Reading a Minibinder Interface on an N-acetyltransferase Domain

The surface covered here is a mixed patch on an N-acetyltransferase domain-containing protein from Secundilactobacillus. Helices, strands and loops all contribute to it. Leucines, valines, a proline and methionines make much of it oily, while glutamates, an aspartate and glutamines add charge and polarity. The binder is a 69-residue minibinder. Both the structures and the outcomes below come from computer prediction; no assay has tested any of them.

Target sequence: MAPDLKKSVKNWYIQMSEEVTARGVESADAAALVELLNKLQSETETITIDEQIPMLSVQEESDQLELINQSPLDQVIVADFDGSLIGVVSLQCTDSKKAEAELGVGVLKEFWNQGLGSMLVDEAIYWAQTTSKLRKLWLTVIAENAAAIHIYKRAGFEILKAEKMQLPDGEKKNTIMMNLSVKKEF
Starting binder sequence: MSEMTERDEDLTPEERELIAILREEESELVIRIMLARFGGSPKQAPKLERELRFVMEAMEEIYEAARRR

The two are predicted to dock like this:
């Protein structure tokens, strides 16, 4: 029966939406954010962080998050699932004179394919358009990552160029640079 | 306490101020590197890692110079 199928699909989607909040990171999130980033690192194949990179104290992490929250060119937005952080999107200024930032997004593997990556990207763009002083967002993505490219194109990113990039292992991968203007042209 | 917790005691006031500035830069770089590795371009993480290495080496040179006095 059509009501049962539509209700099943909507209930699943609505249930996920009602339990997941996208919100700006707060200084109190410092420990939880580091835990999320460490878990994201353990889930990817590209993890070789130099062991000489220092561990920050909770206070140092909190202080840096406070500075990010005060920046008109930087932002971190987290997906909060019932008090647990399960995803993150960041905008990190790469050119303050041009007001440009790089977008990055990560979602815990357990929560993939539920629209969270798309939700986080949309929230970052909304902040960039309404609150930030940013004019342009950009990103680089591995060309084989069709799912991510689909998310970025749906959000309005356009392909700027393609290039081969050598990874630290010496492996070459095709990459695509994409960008999005977030302010109206004057 | 241990000598590691008291490394700053041998520094001049000017050296302590410089160390404080470098530690703030270190903290910023660590957070940015962590974020860049999971959601950013692979180009930015290596650049930030080189900057972090420079900052950490600069701090160590200051402490080493103070220790030699």
């Amino acid at each position: 029966m059509a009501p049962d199928l539509k209700k099943s699909v909507k209930n699943w989607y609505i249930q996920m939406s009602e339990e997941v909040t996208a919100r700006g990171v707060e200084s109190a999130d410092a420990a939880a954010l580091v835990e999320l980033l460490n878990k994201l690192q353990s889930e990817t194949e590209t993890i070789t962080i130099d062991e000489q990179i220092p561990m920050l104290s909770v206070q140092e992490e909190s202080d840096q998050l406070e500075l990010i929250n005060q920046s008109p060119l930087d932002q971190v937005i987290v997906a909060d699932f019932d008090g647990s952080l399960i995803g993150v999107v960041s905008l990190q200024c790469t050119d303050s004179k041009k007001a440009e930032a790089e977008l990055g997004v990560g979602v815990l593997k357990e929560f993939w394919n539920q629209g969270l990556g798309s939700m986080l990207v949309d929230e970052a763009i909304y902040w960039a358009q309404t609150t930030s002083k940013l004019r342009k967002l950009w990103l680089t993505v591995i060309a084989e990552n069709a799912a991510a490219i689909h998310i970025y194109k749906r959000a309005g990113f356009e392909i700027l160029k393609a290039e081969k990039m050598q990874l630290p292992d010496g492996e070459k991968k095709n990459t695509i640079m994409m960008n999005l203007s977030v302010k109206k042209e004057f | 306490m241990s000598e590691m917790t008291e490394r700053d005691e041998d520094l001049t006031p000017e050296e302590r101020e410089l160390i404080a500035i470098l530690r703030e830069e270190e903290s910023e770089l660590v957070i940015r590197i962590m974020l860049a590795r999971f959601g950013g371009s692979p180009k930015q993480a290596p650049k930030l890692e080189r900057e972090l290495r420079f900052v950490m080496e600069a701090m160590e040179e200051i402490y080493e110079a103070a220790r030699r006095r």

In the starting model, the binder's helix 2 does most of the work. Binder V30 sits against target I53, P54 and L56, and binder L35 against target L37, V76, S90 and Q92. Between them, binder R32 forms a salt bridge with target D74 and hydrogen bonds to target Q92. Further along, at the start of helix 3, binder K43 pairs with target E163 and lies against target M165. Binder L52 and M56, also in helix 3, reach target I53 and P54. This design is the first reference, and each variant is compared with the reference of its moment.

What does a hydroxyl do near the end of helix 2? The edit is F to Y at position 38. The old F38 rests on target L37 and L40.
Result: The edit is predicted to impair binding, and the reference stays. Y38 now contacts target Q41, with a hydrogen bond, in place of the two leucines. A likely reason is that the added polar group suits this oily spot poorly.

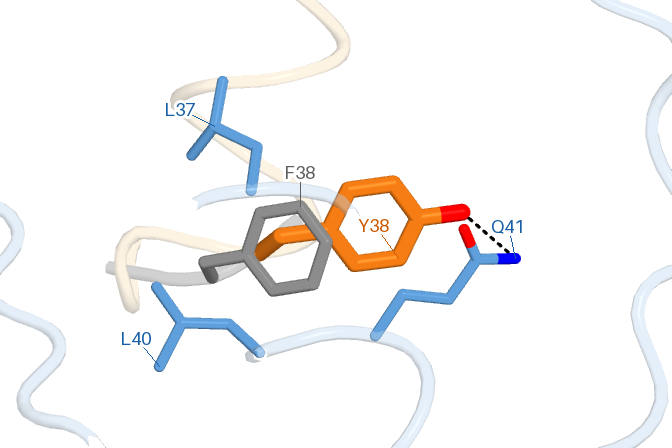
Close-up of F38Y, with the old side chain in gray, the new one in orange and target residues L37, L40 and Q41 in blue. The close-ups each come from a single predicted structure, whose polar contacts are dashed; only those that persist from model to model count as bonds in the text.

Can three positions change at once? This variant combines R to Q at position 32, G to M at position 39 and Q to Y at position 44. The old R32 holds target D74 and Q92, G39 lightly touches target G104 and V105, and Q44 lies against target E102 and W138.
Result: Predicted binding is far weaker, so none of the three is kept. The model no longer places the binder with confidence, so no new contacts can be read. Losing the positive charge opposite D74 may contribute, but the edits are not separated.

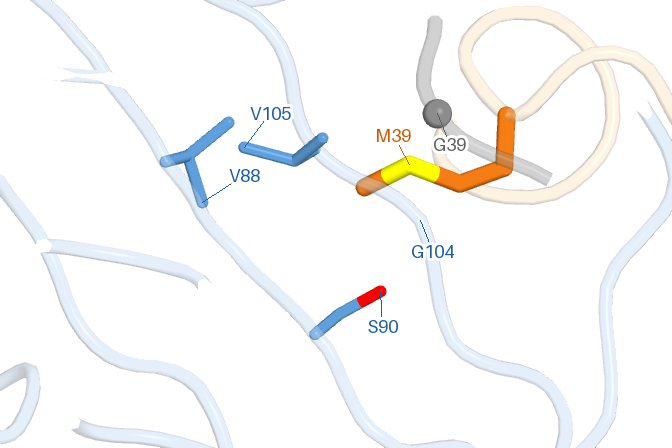
Close-up of G39M, with target residues V88, S90, G104 and V105.

How does the loop after helix 2 take a negative charge? The edit is S to E at position 41. The old S41 makes only slight contact with target E102 and T140.
Result: This variant is predicted to bind far more weakly, and the reference is unchanged. Again the model gives no trustworthy placement from which to read contacts. Like charges offer a plausible reason, since E41 would arrive beside target E102.

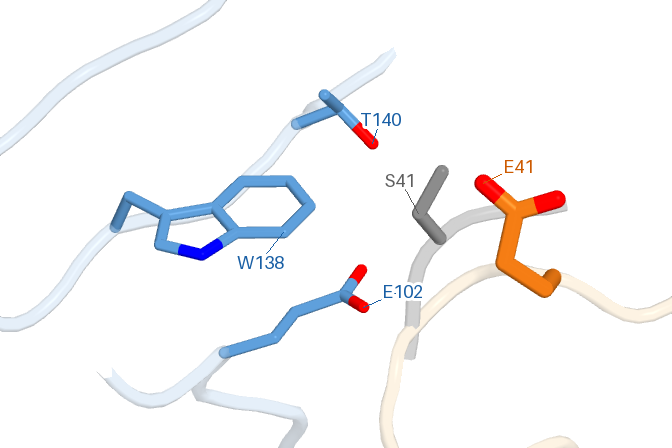
Close-up of S41E, with target residues E102, W138 and T140.

Does a longer oily side chain help in the middle of helix 2? The edit is E to M at position 28. The old E28 just grazes target Q64.
Result: Binding is predicted to be impaired, and the edit is dropped. M28 does gain contact with target Q64, L65 and I68, yet the binder shifts. Binder S27 loses target L56 and Q64, and binder I31 loses Q64. Perhaps the new oily contacts do not repay what the shift costs.

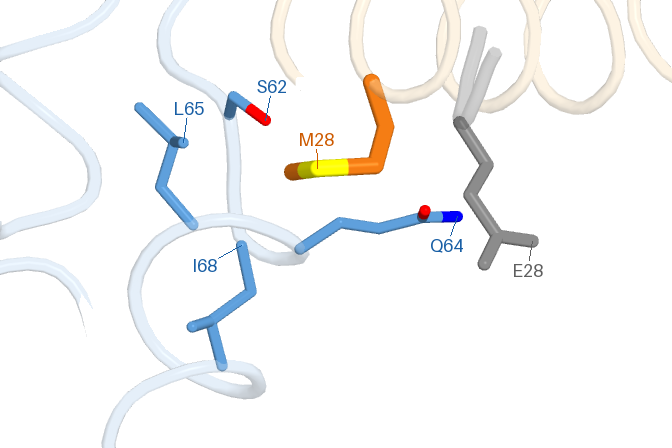
Close-up of E28M, with target residues S62, Q64, L65 and I68.

What if the loop proline becomes a long, charged residue? The edit is P to R at position 42. The old P42 lies against target M165.
Result: Predicted binding is about level with the reference, which stays in place. R42 still rests on M165, and that shared contact probably explains the small effect.

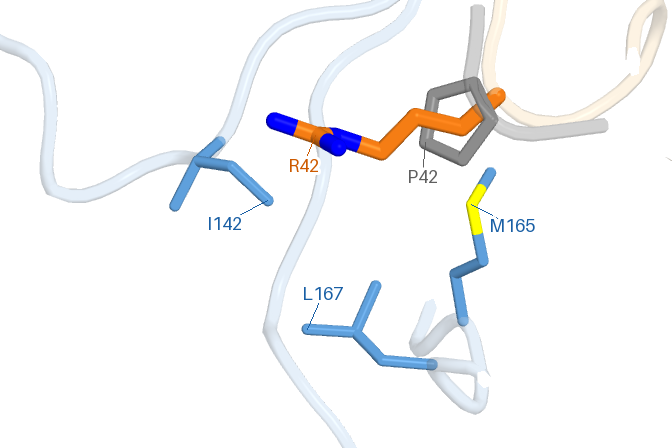
Close-up of P42R, with target residues I142, M165 and L167.

How does an uncharged, oily side chain fare in the same loop? The edit is S to M at position 41, where the old S41 slightly touches target E102 and T140.
Result: The edit is predicted to improve binding, and this variant becomes the reference. M41 itself makes only light contact with target E102, while binder I31 gains target E61. These small changes do not clearly explain the gain.

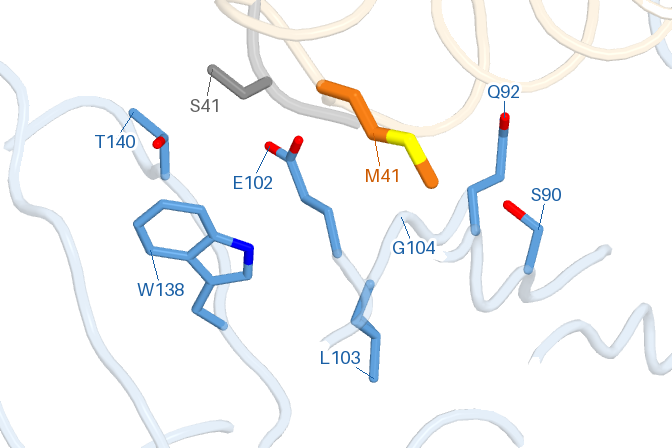
Close-up of S41M, with target residues S90, Q92, E102, L103, G104, W138 and T140.

What do three edits spread over two helices and a loop do? They are E to Q at position 24, G to S at position 40 and L to E at position 48. The old E24 hydrogen-bonds to target Q64, G40 lightly touches target T140, and L48 has no steady target contact.
Result: Predicted binding is much weaker, and all three edits are discarded. Q24 now only brushes Q64. S40 gains target V141, N145 and Y152, including hydrogen bonds to the last two, while E48 still touches nothing steadily. Elsewhere, binder K43 swaps its salt bridge with target E163 for one with E102, and binder R32 loses a hydrogen bond to Q92. That disturbance may matter, but no single edit can be blamed.

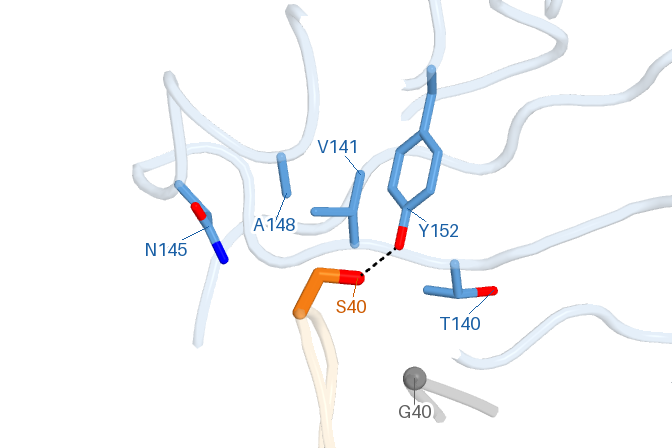
Close-up of G40S, with the old binder laid onto the new pose and target residues T140, V141, N145, A148 and Y152.

Do the two positively charged anchors matter? This variant joins R to M at position 32, P to R at position 42 and K to Y at position 43. The old R32 pairs with target D74 and bonds to Q92, P42 lightly touches target E102 and M165, and K43 pairs with target E163 while resting on M165 and M177.
Result: Binding is predicted to be greatly impaired, and the reference stands. M32 keeps its backbone hydrogen bond to Q92 but has no partner for D74. Y43 moves to target W138 and leaves E163 unpaired. R42 gains a backbone hydrogen bond to E102 and contacts with T140, I142 and M165. The loss of two salt bridges is a reasonable suspect, although the edits arrive together.

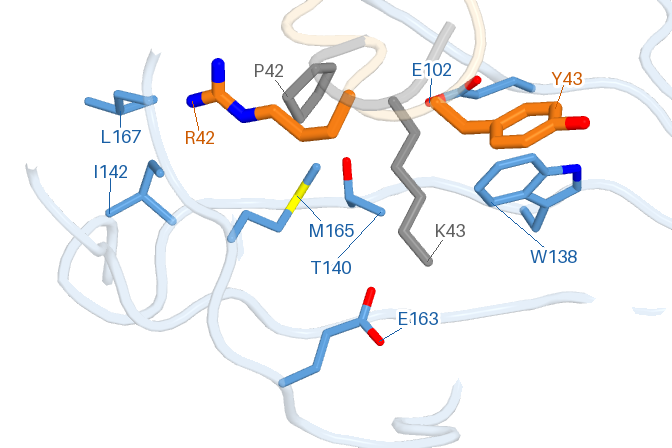
Close-up of K43Y and P42R, with target residues E102, W138, T140, I142, E163, M165 and L167.

What does a smaller oily side chain do at position 38? The edit is F to V there. The old F38 sits on target L37 and L40.
Result: Predicted binding is stronger, and V38 is carried into the new reference. V38 keeps both leucines and adds target Q41. A compact, oily side chain seems to suit this spot, though the contacts alone do not show why it outdoes the larger F38.

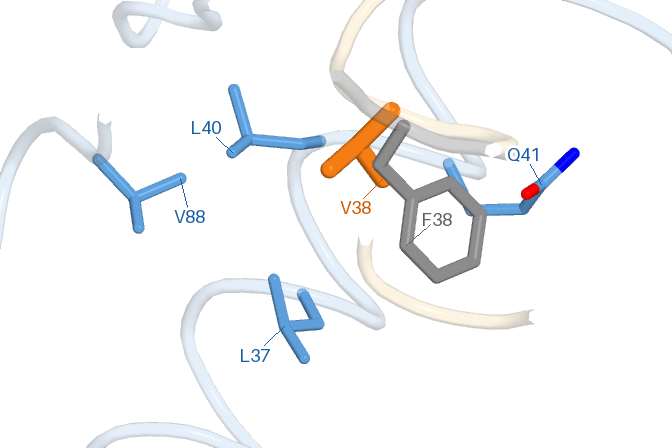
Close-up of F38V, with target residues L37, L40, Q41 and V88.

How does helix 2 respond to three edits along its length? They are E to I at position 24, E to R at position 26 and I to L at position 31. The old E24 barely meets target Q64, E26 lies against target P54, and I31 rests on target L56, E61 and Q64.
Result: This variant is predicted to improve binding, so all three edits join the reference. I24 makes a backbone hydrogen bond to Q64. R26 stays on P54 and adds a salt bridge with target E60. L31 spreads light contacts over L33, L37, L56, E61, Q64, L65 and I68. The new charge pair is a plausible help, but the gain belongs to the three edits together.

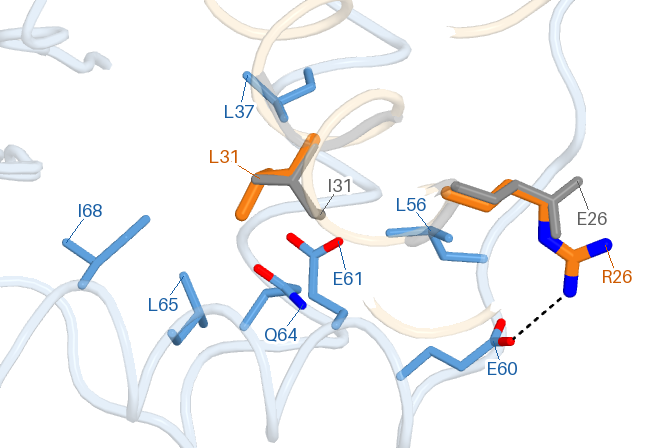
Close-up of I31L and E26R, with target residues L37, L56, E60, E61, Q64, L65 and I68.

Is there room for a large aromatic side chain at position 36? The edit is A to Y. The old A36, in helix 2, only skims target Q92.
Result: Predicted binding is far weaker, and A36 remains. Y36 presses on target Q92 and E102, but the binder shifts: I24 loses its hydrogen bond to Q64, and V38 loses L37 and Q41. The likeliest cause is size, with the bulky ring displacing a helix that sat close at this point.

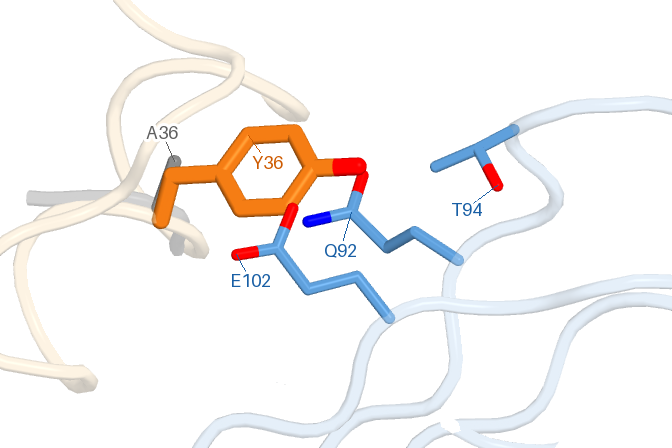
Close-up of A36Y, with target residues Q92, T94 and E102.

What happens if the loop methionine returns to serine? The edit is M to S at position 41. In the current reference, M41 lies against target Q92, E102, L103 and G104.
Result: The predicted change is negligible, and the reference keeps M41. S41 gives up that broad contact and hydrogen-bonds to E102. One polar bond may roughly offset the lost oily contact.

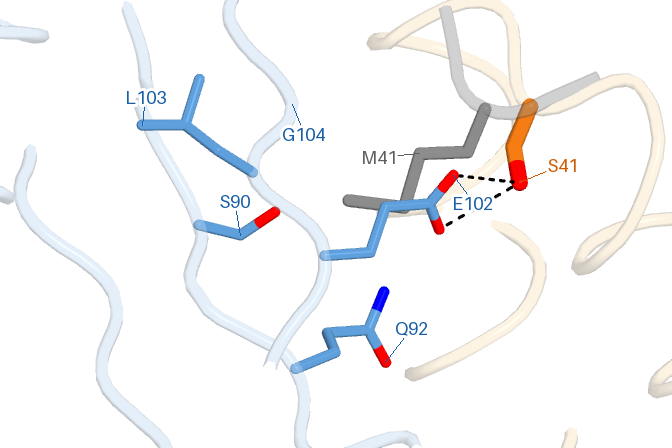
Close-up of M41S, with target residues S90, Q92, E102, L103 and G104.

What if position 28 has no side chain at all? The edit is E to G. The old E28 barely reaches target Q64.
Result: Binding is predicted to be essentially unchanged, and E28 stays. G28 still only grazes Q64, while binder S27 gains a hydrogen bond to it. So little contact was present here that little could be lost.

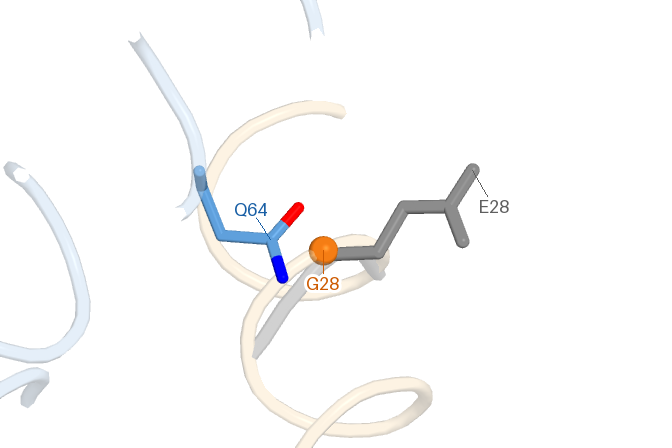
Close-up of E28G, with target residue Q64.

Does a polar, uncharged residue suit the loop at position 42? The edit is P to Q. The old P42 rests on target T140 and M165.
Result: Predicted binding stays on a par with the reference, which is retained. Q42 keeps both contacts and adds a backbone hydrogen bond to T140, while binder R26 loses its salt bridge with E60. These changes may cancel out.

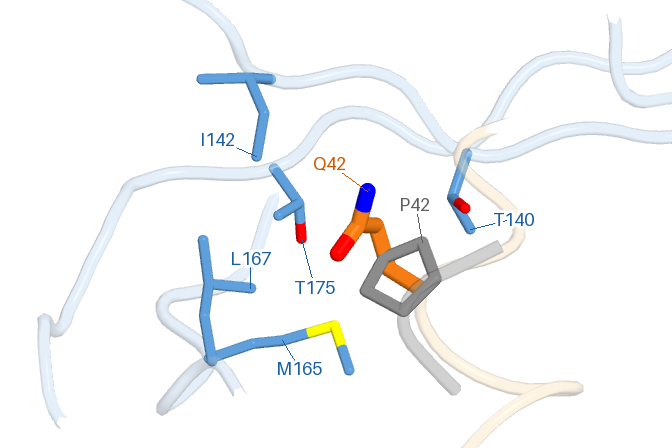
Close-up of P42Q, with target residues T140, I142, M165, L167 and T175.

What does extra bulk do in helix 3 at position 45? The edit is A to L. The old A45 has no steady target contact.
Result: No real difference is predicted, and A45 is kept. L45 does not meet the target either, though neighboring binder Q44 gains a hydrogen bond to E102. A side chain away from the target probably has little direct say in binding.

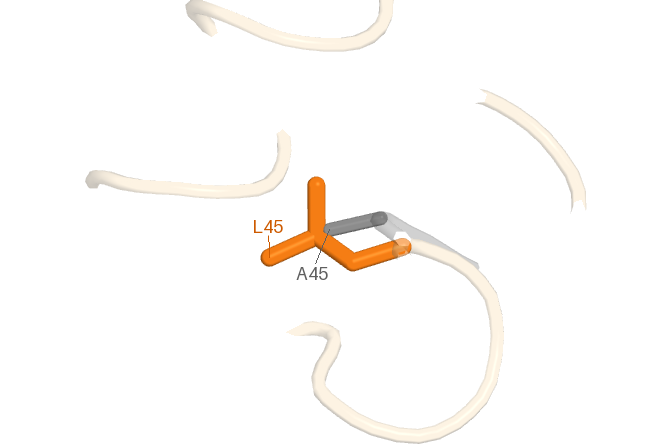
Close-up of A45L, where no target residue is close enough to be drawn.

The best design overall is therefore the reference carrying I24, R26, L31, V38 and M41. Its binding is predicted to be far stronger than that of the starting design, and its modelled interface is confident.

Final binder sequence: MSEMTERDEDLTPEERELIAILRIERSELVLRIMLARVGGMPKQAPKLERELRFVMEAMEEIYEAARRR

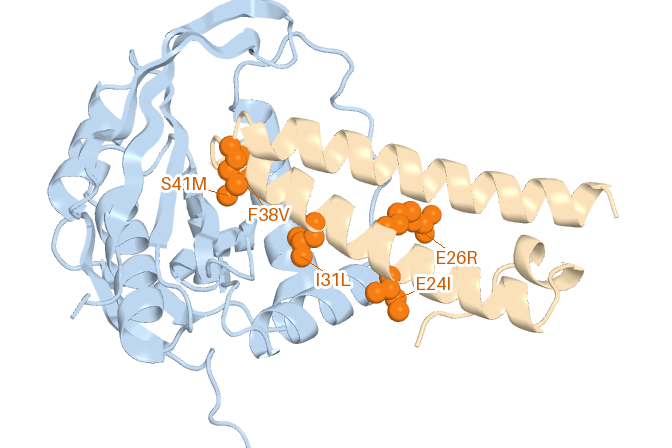
The whole final complex, with the target in pale blue, the binder in pale orange and the side chains that differ from the start as orange spheres.

What does this target want from a binder? The predictions favor an oily face on helix 2, with V30, M34, L35 and V38 meeting target residues such as P54, L56, L37 and L40. At position 38 they favor a compact, purely oily side chain over an aromatic one, and least of all one with a hydroxyl. Position 36 is best kept small.

Charge should answer charge. Binder R32 faces target D74, and K43 faces E163. Both are worth keeping, although they were replaced only alongside other edits. R26 opposite E60 looks helpful, but it arrived with I24 and L31, so its own share is unknown. At position 41, near target E102, a negative charge is the thing to avoid. Methionine helped there at first, yet serine later did about as well.

Some positions are forgiving. Position 42 accepts proline, arginine or glutamine when changed alone, and position 45 tolerates added bulk. Position 28 accepts glycine but not methionine, a reminder that extra contact is no gain if it shifts the binder. Positions 39, 40, 44 and 48 changed only within groups that fared badly, so they carry no separate verdict.